# Side-chain replacements in a minibinder against a metal dependent phosphohydrolase

The starting design was a helical minibinder of 85 residues, modelled against a metal dependent phosphohydrolase from Eubacteriales. It met the target mainly through helix 5, supported by helix 3 and the C-terminal tail.

Target sequence: MERFNYILNDEKYIDYLKRNKKFEENRRFCRHNLEHFLDVARIAQEINLEENLGFKKEIIYTTAILHDIGKSFQYENGTPHEIASWEIAKEILENYNFNEEEIELIEQGVLGHRNKLSDGFSLLIYRADKLSRLCISCNAIDECKWSNEKKNFKIYY

Starting binder: QTEEEKELKKIFKKMLPYLGEKELEYFKENGFDEDFMKFLKLQYRYFAKKYGLTSFKDFYDEDILKEFSKHFQYQFEDFYEDNYQ

On binder helix 5, Asp78, Glu81 and Asp82 formed salt bridges with a basic surface made up of target Arg27, Lys71, Arg114, Arg133 and Lys150, while binder Tyr74 and Gln75 also engaged target Arg114. Leu42 and Tyr46 of binder helix 3 lay along the target stretch from Asn77 to Pro80. In the binder's tail, Tyr84 and Gln85 rested against target Lys145 and Phe29, respectively.

All structures and binding outcomes here were computed, and none was backed by experiment. Each round changed the template, meaning the best design up to that point, and was compared with it.

## Round 1: E81Y

With E81Y adopted, the target was predicted to be held about as tightly as before. Binder Glu81, on helix 5, had formed salt bridges with target Arg133 and Lys150 and leaned against target Trp146. Tyrosine gave up the bridges but lay against both Trp146 and Lys150, with a backbone hydrogen bond to Trp146. A close approach of like charges, binder Lys22 and target Lys150, also disappeared. Gains and losses may have cancelled, and the template kept Glu81.

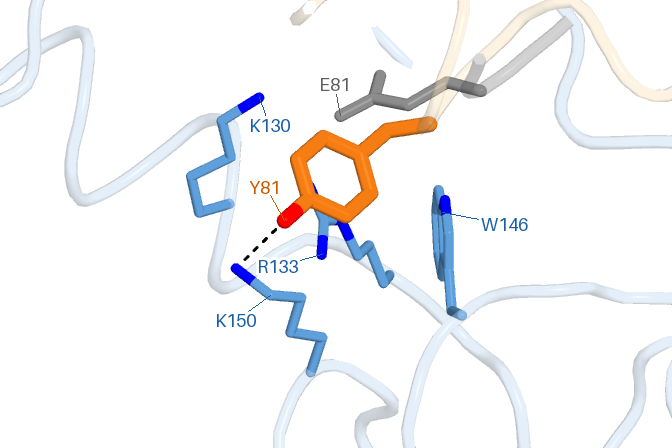
E81Y near target Lys130, Arg133, Trp146 and Lys150, with the old side chain gray, the new one orange and target residues blue. Each close-up shows one of several predicted models, with close polar atoms joined by dashes; only those that persist from model to model count as bonds in the text.

## Round 2: Q75M

The complex bearing Q75M was predicted to be tighter than that of the template. Binder Gln75, on helix 5, had hydrogen bonded to target Gln74 and Arg114 and touched target Pro80. Methionine lost those bonds and settled against Gln74 and Pro80. A flexible nonpolar chain plausibly suited the proline ring better, and it costs less to remove from water than an amide. Q75M entered the template.

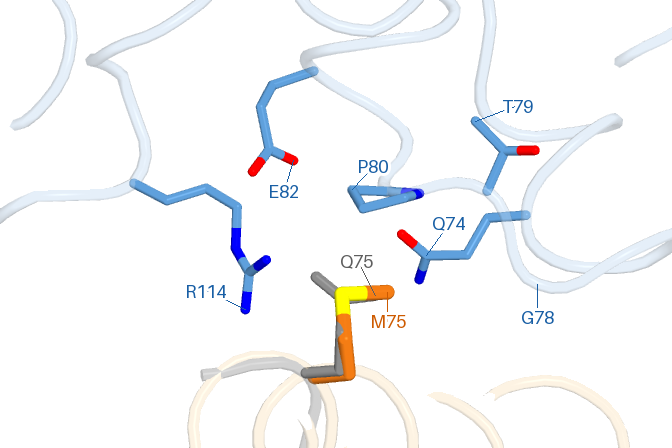
Q75M with target Gln74, Pro80, Arg114 and their neighbours.

## Round 3: Y74H, D78Y and E81Q

Swapping in Y74H, D78Y and E81Q left a far weaker binder in the prediction. On the template's helix 5, Tyr74 had engaged target Glu82 and Arg114, and Glu81 had met target Arg27 and Trp146. Binder Asp78 had hydrogen bonded to target Gln74 and His81 and paired with Arg114.

The variant could not be placed reliably, so its contacts were unknown. Removing two negative charges opposite a basic surface may have hurt, as may the bulk of tyrosine at position 78, but no single replacement could be blamed. None was kept.

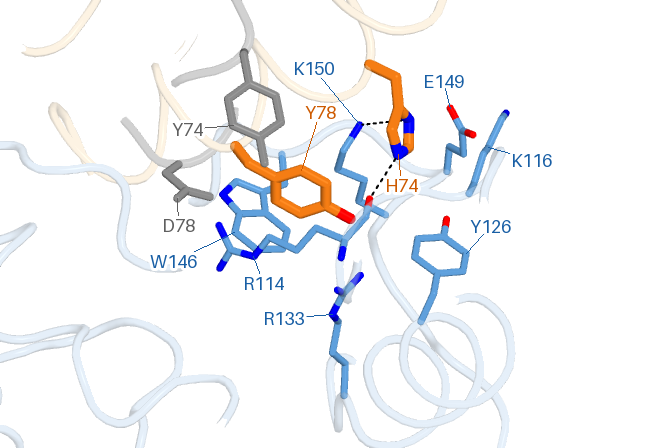
D78Y and Y74H with target residues including Arg114, Arg133, Trp146 and Lys150.

## Round 4: D82W, Y84I and Q85I

In the mutant carrying D82W, Y84I and Q85I, predicted binding was roughly preserved. Binder Asp82, at the end of helix 5, had formed salt bridges with target Arg27 and Lys71, whereas tryptophan lay against target Gln74. The binder's Tyr84 and Gln85 had both touched target Phe29, with Tyr84 also covering target Cys144 to Trp146. The isoleucines only grazed the target between Phe23 and Phe29.

Binder Glu77 gained a backbone hydrogen bond to target Lys150. This end of the binder seemed able to rearrange at little net cost, and the template stayed as it was.

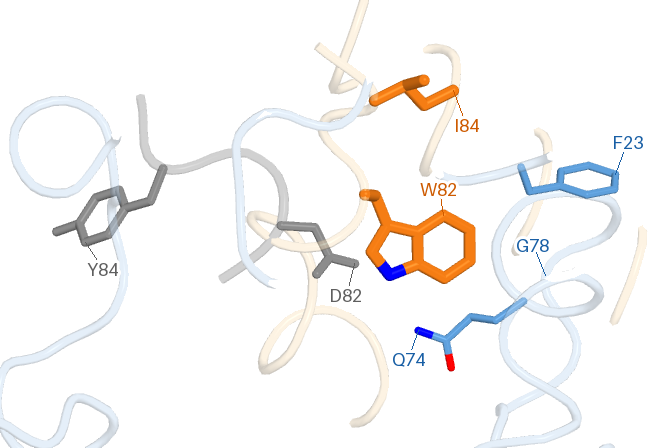
Y84I and D82W with target Phe23, Gln74 and Gly78, the old binder superimposed on the new pose.

## Round 5: Y74A

Y74A was a predicted regression from the template. Binder Tyr74 had lain against target Glu82 and Arg114, with a hydrogen bond to the former and a backbone hydrogen bond to the latter. The alanine variant gave no dependable binding arrangement. A methyl group presumably could not replace the ring's broad surface or its hydroxyl, and Tyr74 was retained.

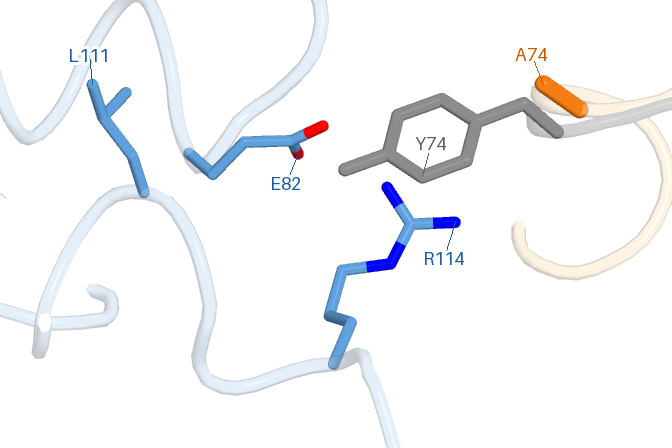
Y74A beside target Glu82, Leu111 and Arg114.

## Round 6: L42Y

Had L42Y been adopted, the target was expected to be held far more weakly. Binder Leu42, on helix 3, had rested against Asn77 at the end of a target helix. With tyrosine there, the binder's position became uncertain. The longer, rigid ring may not have fitted so close to the target, and the replacement was dropped.

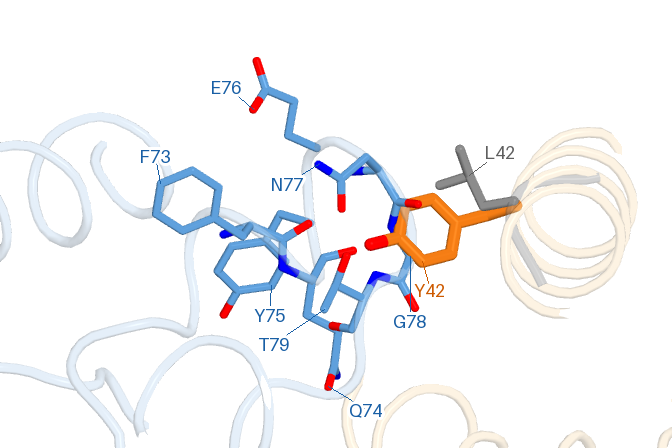
L42Y with target Phe73 through Thr79, the variant superimposed on the earlier design's pose.

## Round 7: L42A

The complex bearing L42A was modelled as looser than the template's. Again, no trustworthy placement emerged to show what became of the contact with target Asn77. Alanine was unlikely to cause crowding, so this loss, milder than with tyrosine, suggested that leucine supplied useful contact surface. The binder kept Leu42.

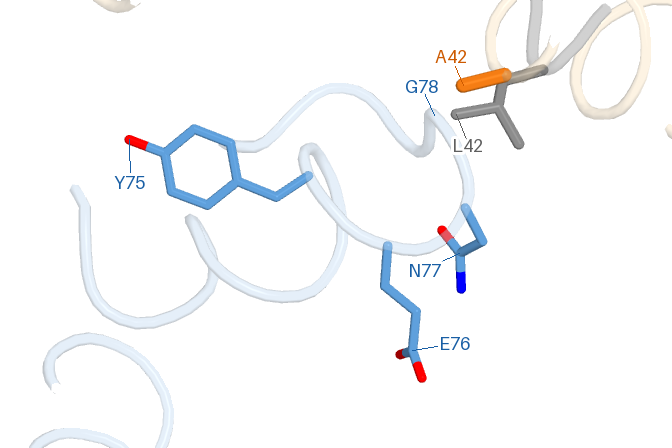
L42A opposite target Tyr75, Glu76, Asn77 and Gly78.

## Round 8: L42V, E77D and D78E

Swapping in L42V, E77D and D78E made the predicted binding much weaker. In the template, Leu42 had touched target Asn77, Glu77 had paired with target Lys150, and Asp78 had linked target Gln74, His81 and Arg114. The variant found no well-defined position on the target.

Each replacement kept the chemical class while adding or removing a single carbon. Reach and shape therefore appeared to matter at one or more of these sites, though their effects could not be separated. All three were discarded.

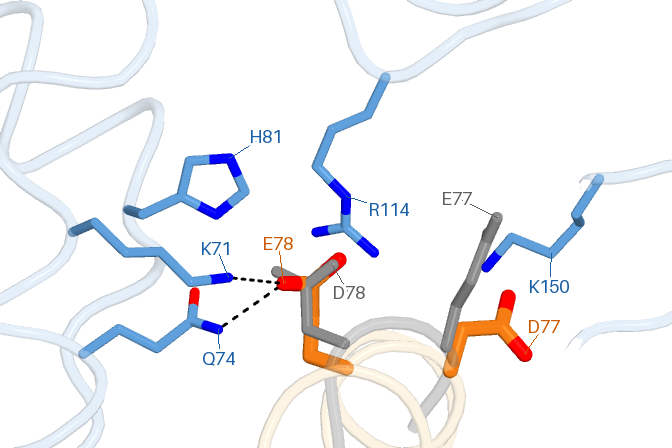
D78E and E77D with target Lys71, Gln74, His81, Arg114 and Lys150.

## Round 9: Y44R

The Y44R mutant showed enhanced binding in the prediction. Neither tyrosine nor arginine at this position on binder helix 3 touched the target consistently, so the contacts did not explain the gain. Arginine favours helices and tolerates solvent well, making an indirect effect on the binder's fold one possibility. Y44R joined Q75M in the template.

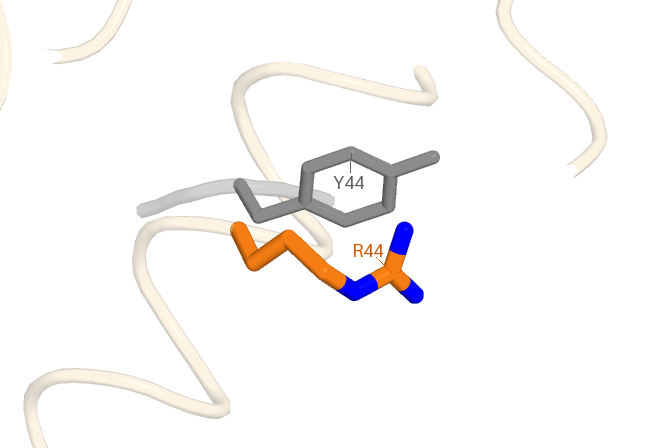
Y44R, with no target residue near enough to be drawn.

## Round 10: Y51N

Y51N amounted to no clear change from the template in predicted binding. This site on binder helix 3 made no lasting contact with the target as either residue, consistent with its tolerating a small amide in place of a ring. The template kept Tyr51 in this round.

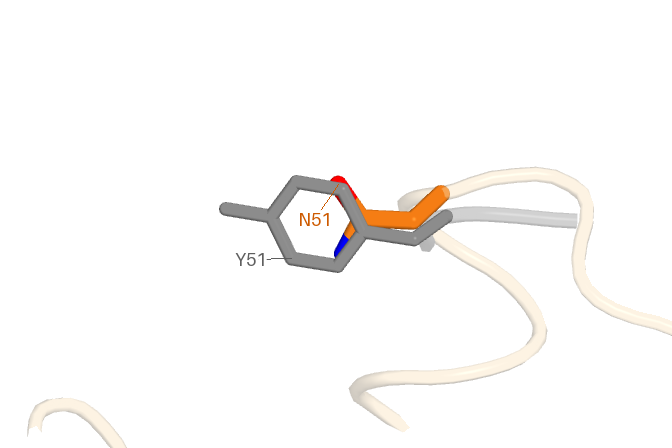
Y51N, with no target residue within drawing distance.

## Round 11: L16I

With L16I in place, the target was expected to be held about equally tightly. Binder position 16 lay on helix 1, and neither isomer engaged the target steadily. Keeping the same size and nonpolar character probably disturbed little. The replacement was not carried forward.

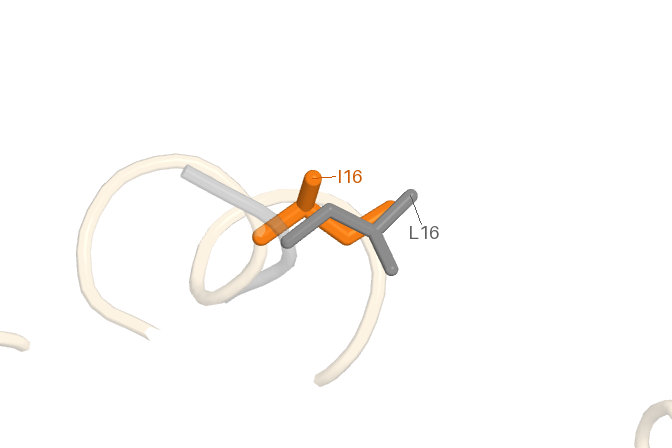
L16I, with no target residue close enough to appear.

## Round 12: D78G

The complex bearing D78G was predicted to be far looser than the template's. Binder Asp78 had hydrogen bonded to target Gln74 and His81 and formed a salt bridge with target Arg114, despite sitting near the like charge of target Glu82. The glycine variant could not be positioned with any certainty.

Deleting the carboxylate would remove that repulsion, but also the side chain's whole polar network, which was probably worth much more. Glycine may also have destabilised helix 5. Asp78 stayed.

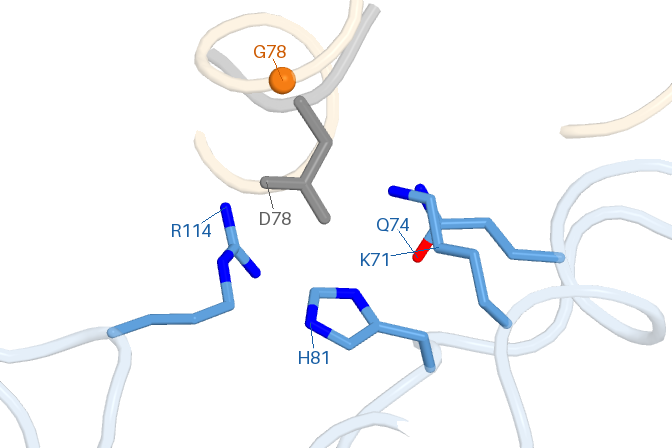
D78G with target Lys71, Gln74, His81 and Arg114, the variant superimposed on the earlier design's pose.

## Round 13: K70E

Swapping in K70E left about as good a binder by prediction. Although on binder helix 5, position 70 had no persistent target partner with either charge. A salt bridge appeared between binder Glu81 and target Arg133, but it brought no evident benefit, and the template kept Lys70.

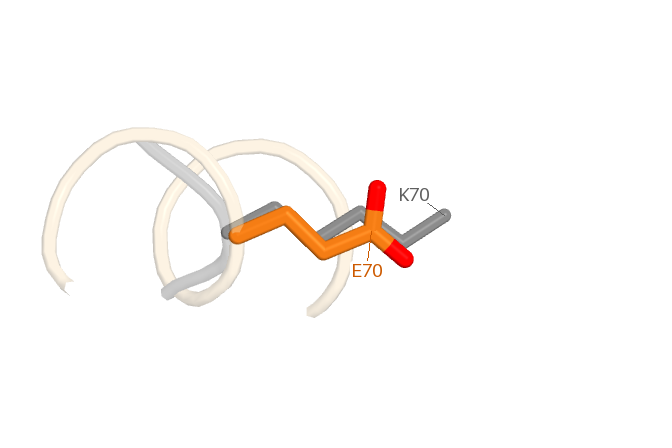
K70E, with no target residue near enough to be shown.

## Round 14: Y80L

In the Y80L mutant, computed binding was enhanced. Binder Tyr80, on helix 5, had lain against target Lys145 and hydrogen bonded to its backbone, whereas leucine only brushed that residue. Reduced contact did not by itself explain the gain. Leucine's stronger preference for helices may have steadied the main binding helix. Y80L was added to the template.

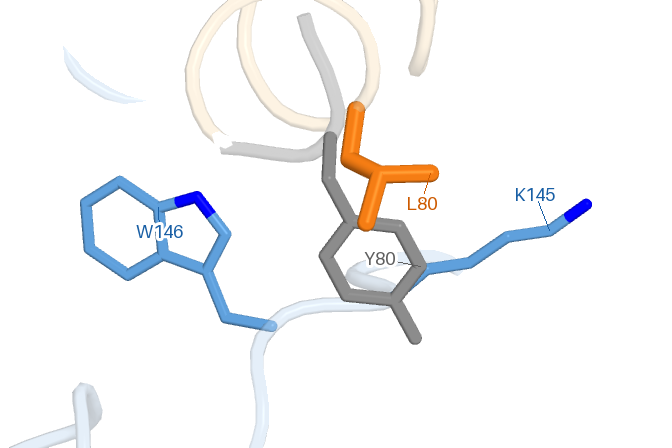
Y80L next to target Lys145 and Trp146.

## Round 15: K14E, Y51N and K66E

K14E, Y51N and K66E together were a predicted improvement on the template. These binder positions lay on helices 1, 3 and 5, respectively, and none engaged the target consistently before or after, so the contacts offered no explanation.

A more negative binder might have suited the basic site, but K70E had been neutral and Y44R had helped, which argued against a simple charge rule. Y51N alone had changed little on an earlier template, and neither lysine replacement was tried singly. All three were carried forward as a set.

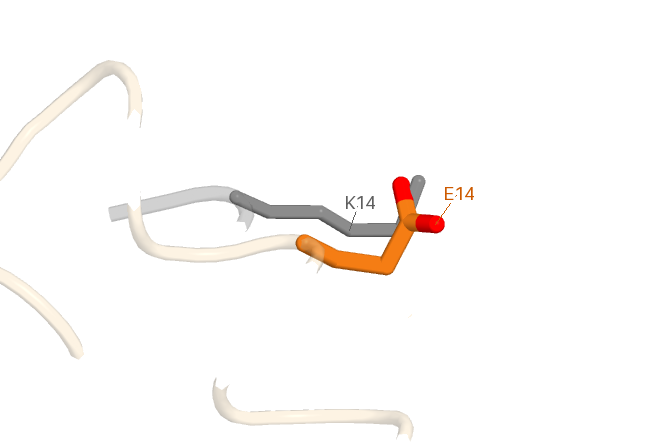
K14E, with no target residue close enough to be drawn.

## Round 16: L42N

Had L42N been adopted, the predicted hold on the target would have been far weaker. Binder Leu42 had rested against target Glu76 and Asn77, while asparagine met target Asn77 and Gly78. The amide resembled leucine in shape but gained no hydrogen bond to the target, so it may have shed water without compensation. Together with the other variants here, this suggested a need for both nonpolar character and leucine's size. Leu42 remained.

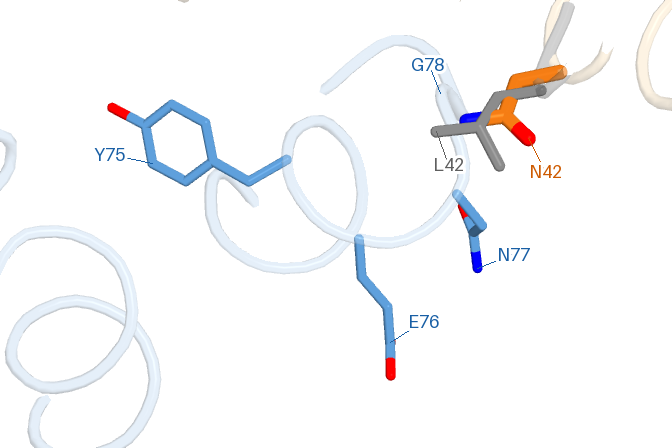
L42N facing target Tyr75, Glu76, Asn77 and Gly78.

## Round 17: Y84D

The complex bearing Y84D was computed to be looser than the template's. Tyr84 in the binder's tail had lain against target Lys145, whereas aspartate met target Arg28 and formed a salt bridge. An ion pair on a flexible tail may have been worth less than a nonpolar surface. That reading also fitted the tolerance of isoleucine in round 4, although other replacements accompanied it there. Tyr84 was kept.

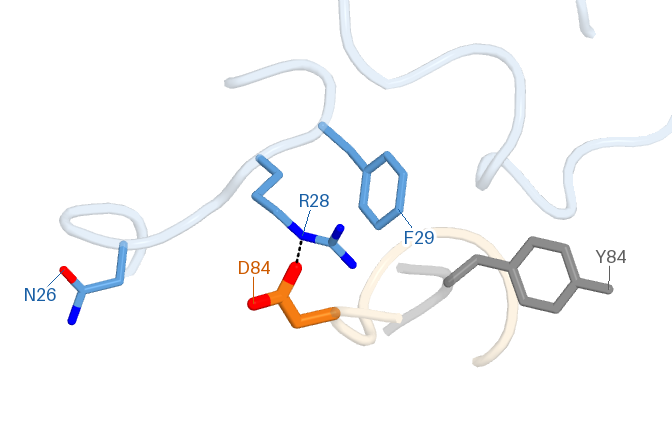
Y84D with target Asn26, Arg28 and Phe29, the old binder superimposed on the new pose.

## The final design

The best design was the template from round 15, carrying K14E, Y44R, Y51N, K66E, Q75M and Y80L. It was predicted to bind far better than the start, and its interface was modelled with confidence. Of the replaced residues, only Met75 made steady contact with the target.

Final binder: QTEEEKELKKIFKEMLPYLGEKELEYFKENGFDEDFMKFLKLQRRYFAKKNGLTSFKDFYDEDILEEFSKHFQYMFEDFLEDNYQ

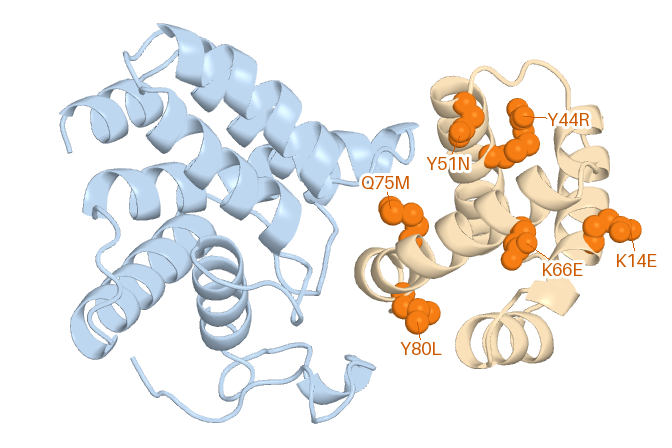
The final complex, with the target pale blue, the binder pale orange and side chains that differ from the start as orange spheres.

## What the target wants from a binder

The predictions favoured a polar anchor flanked by closely fitting, largely nonpolar side chains. Binder position 78 did best with aspartate, whose short carboxylate linked target Gln74, His81 and Arg114. Around it, they favoured binder Tyr74 against target Glu82 and Arg114, binder Met75 against target Gln74 and Pro80, and binder Leu42 against target Glu76 and Asn77. Binder Gln43 and Tyr46 covered target Gly78 to Pro80 but were never varied.

Binder Glu77, Glu81 and Asp82 paired with target Lys150 or Lys71, although the charge at 81 was replaceable, as was that at 82 in combination with tail changes. Tyrosine was preferred to aspartate at binder position 84. Leucine at 80, arginine at 44 and the set from round 15 also helped, for reasons the contacts did not reveal.

The predictions argued against glycine at binder position 78, alanine at 74, and a smaller, bulkier or polar residue at 42. They also disfavoured changing several interface side-chain lengths at once, and gave no support for adding a peripheral salt bridge as an end in itself.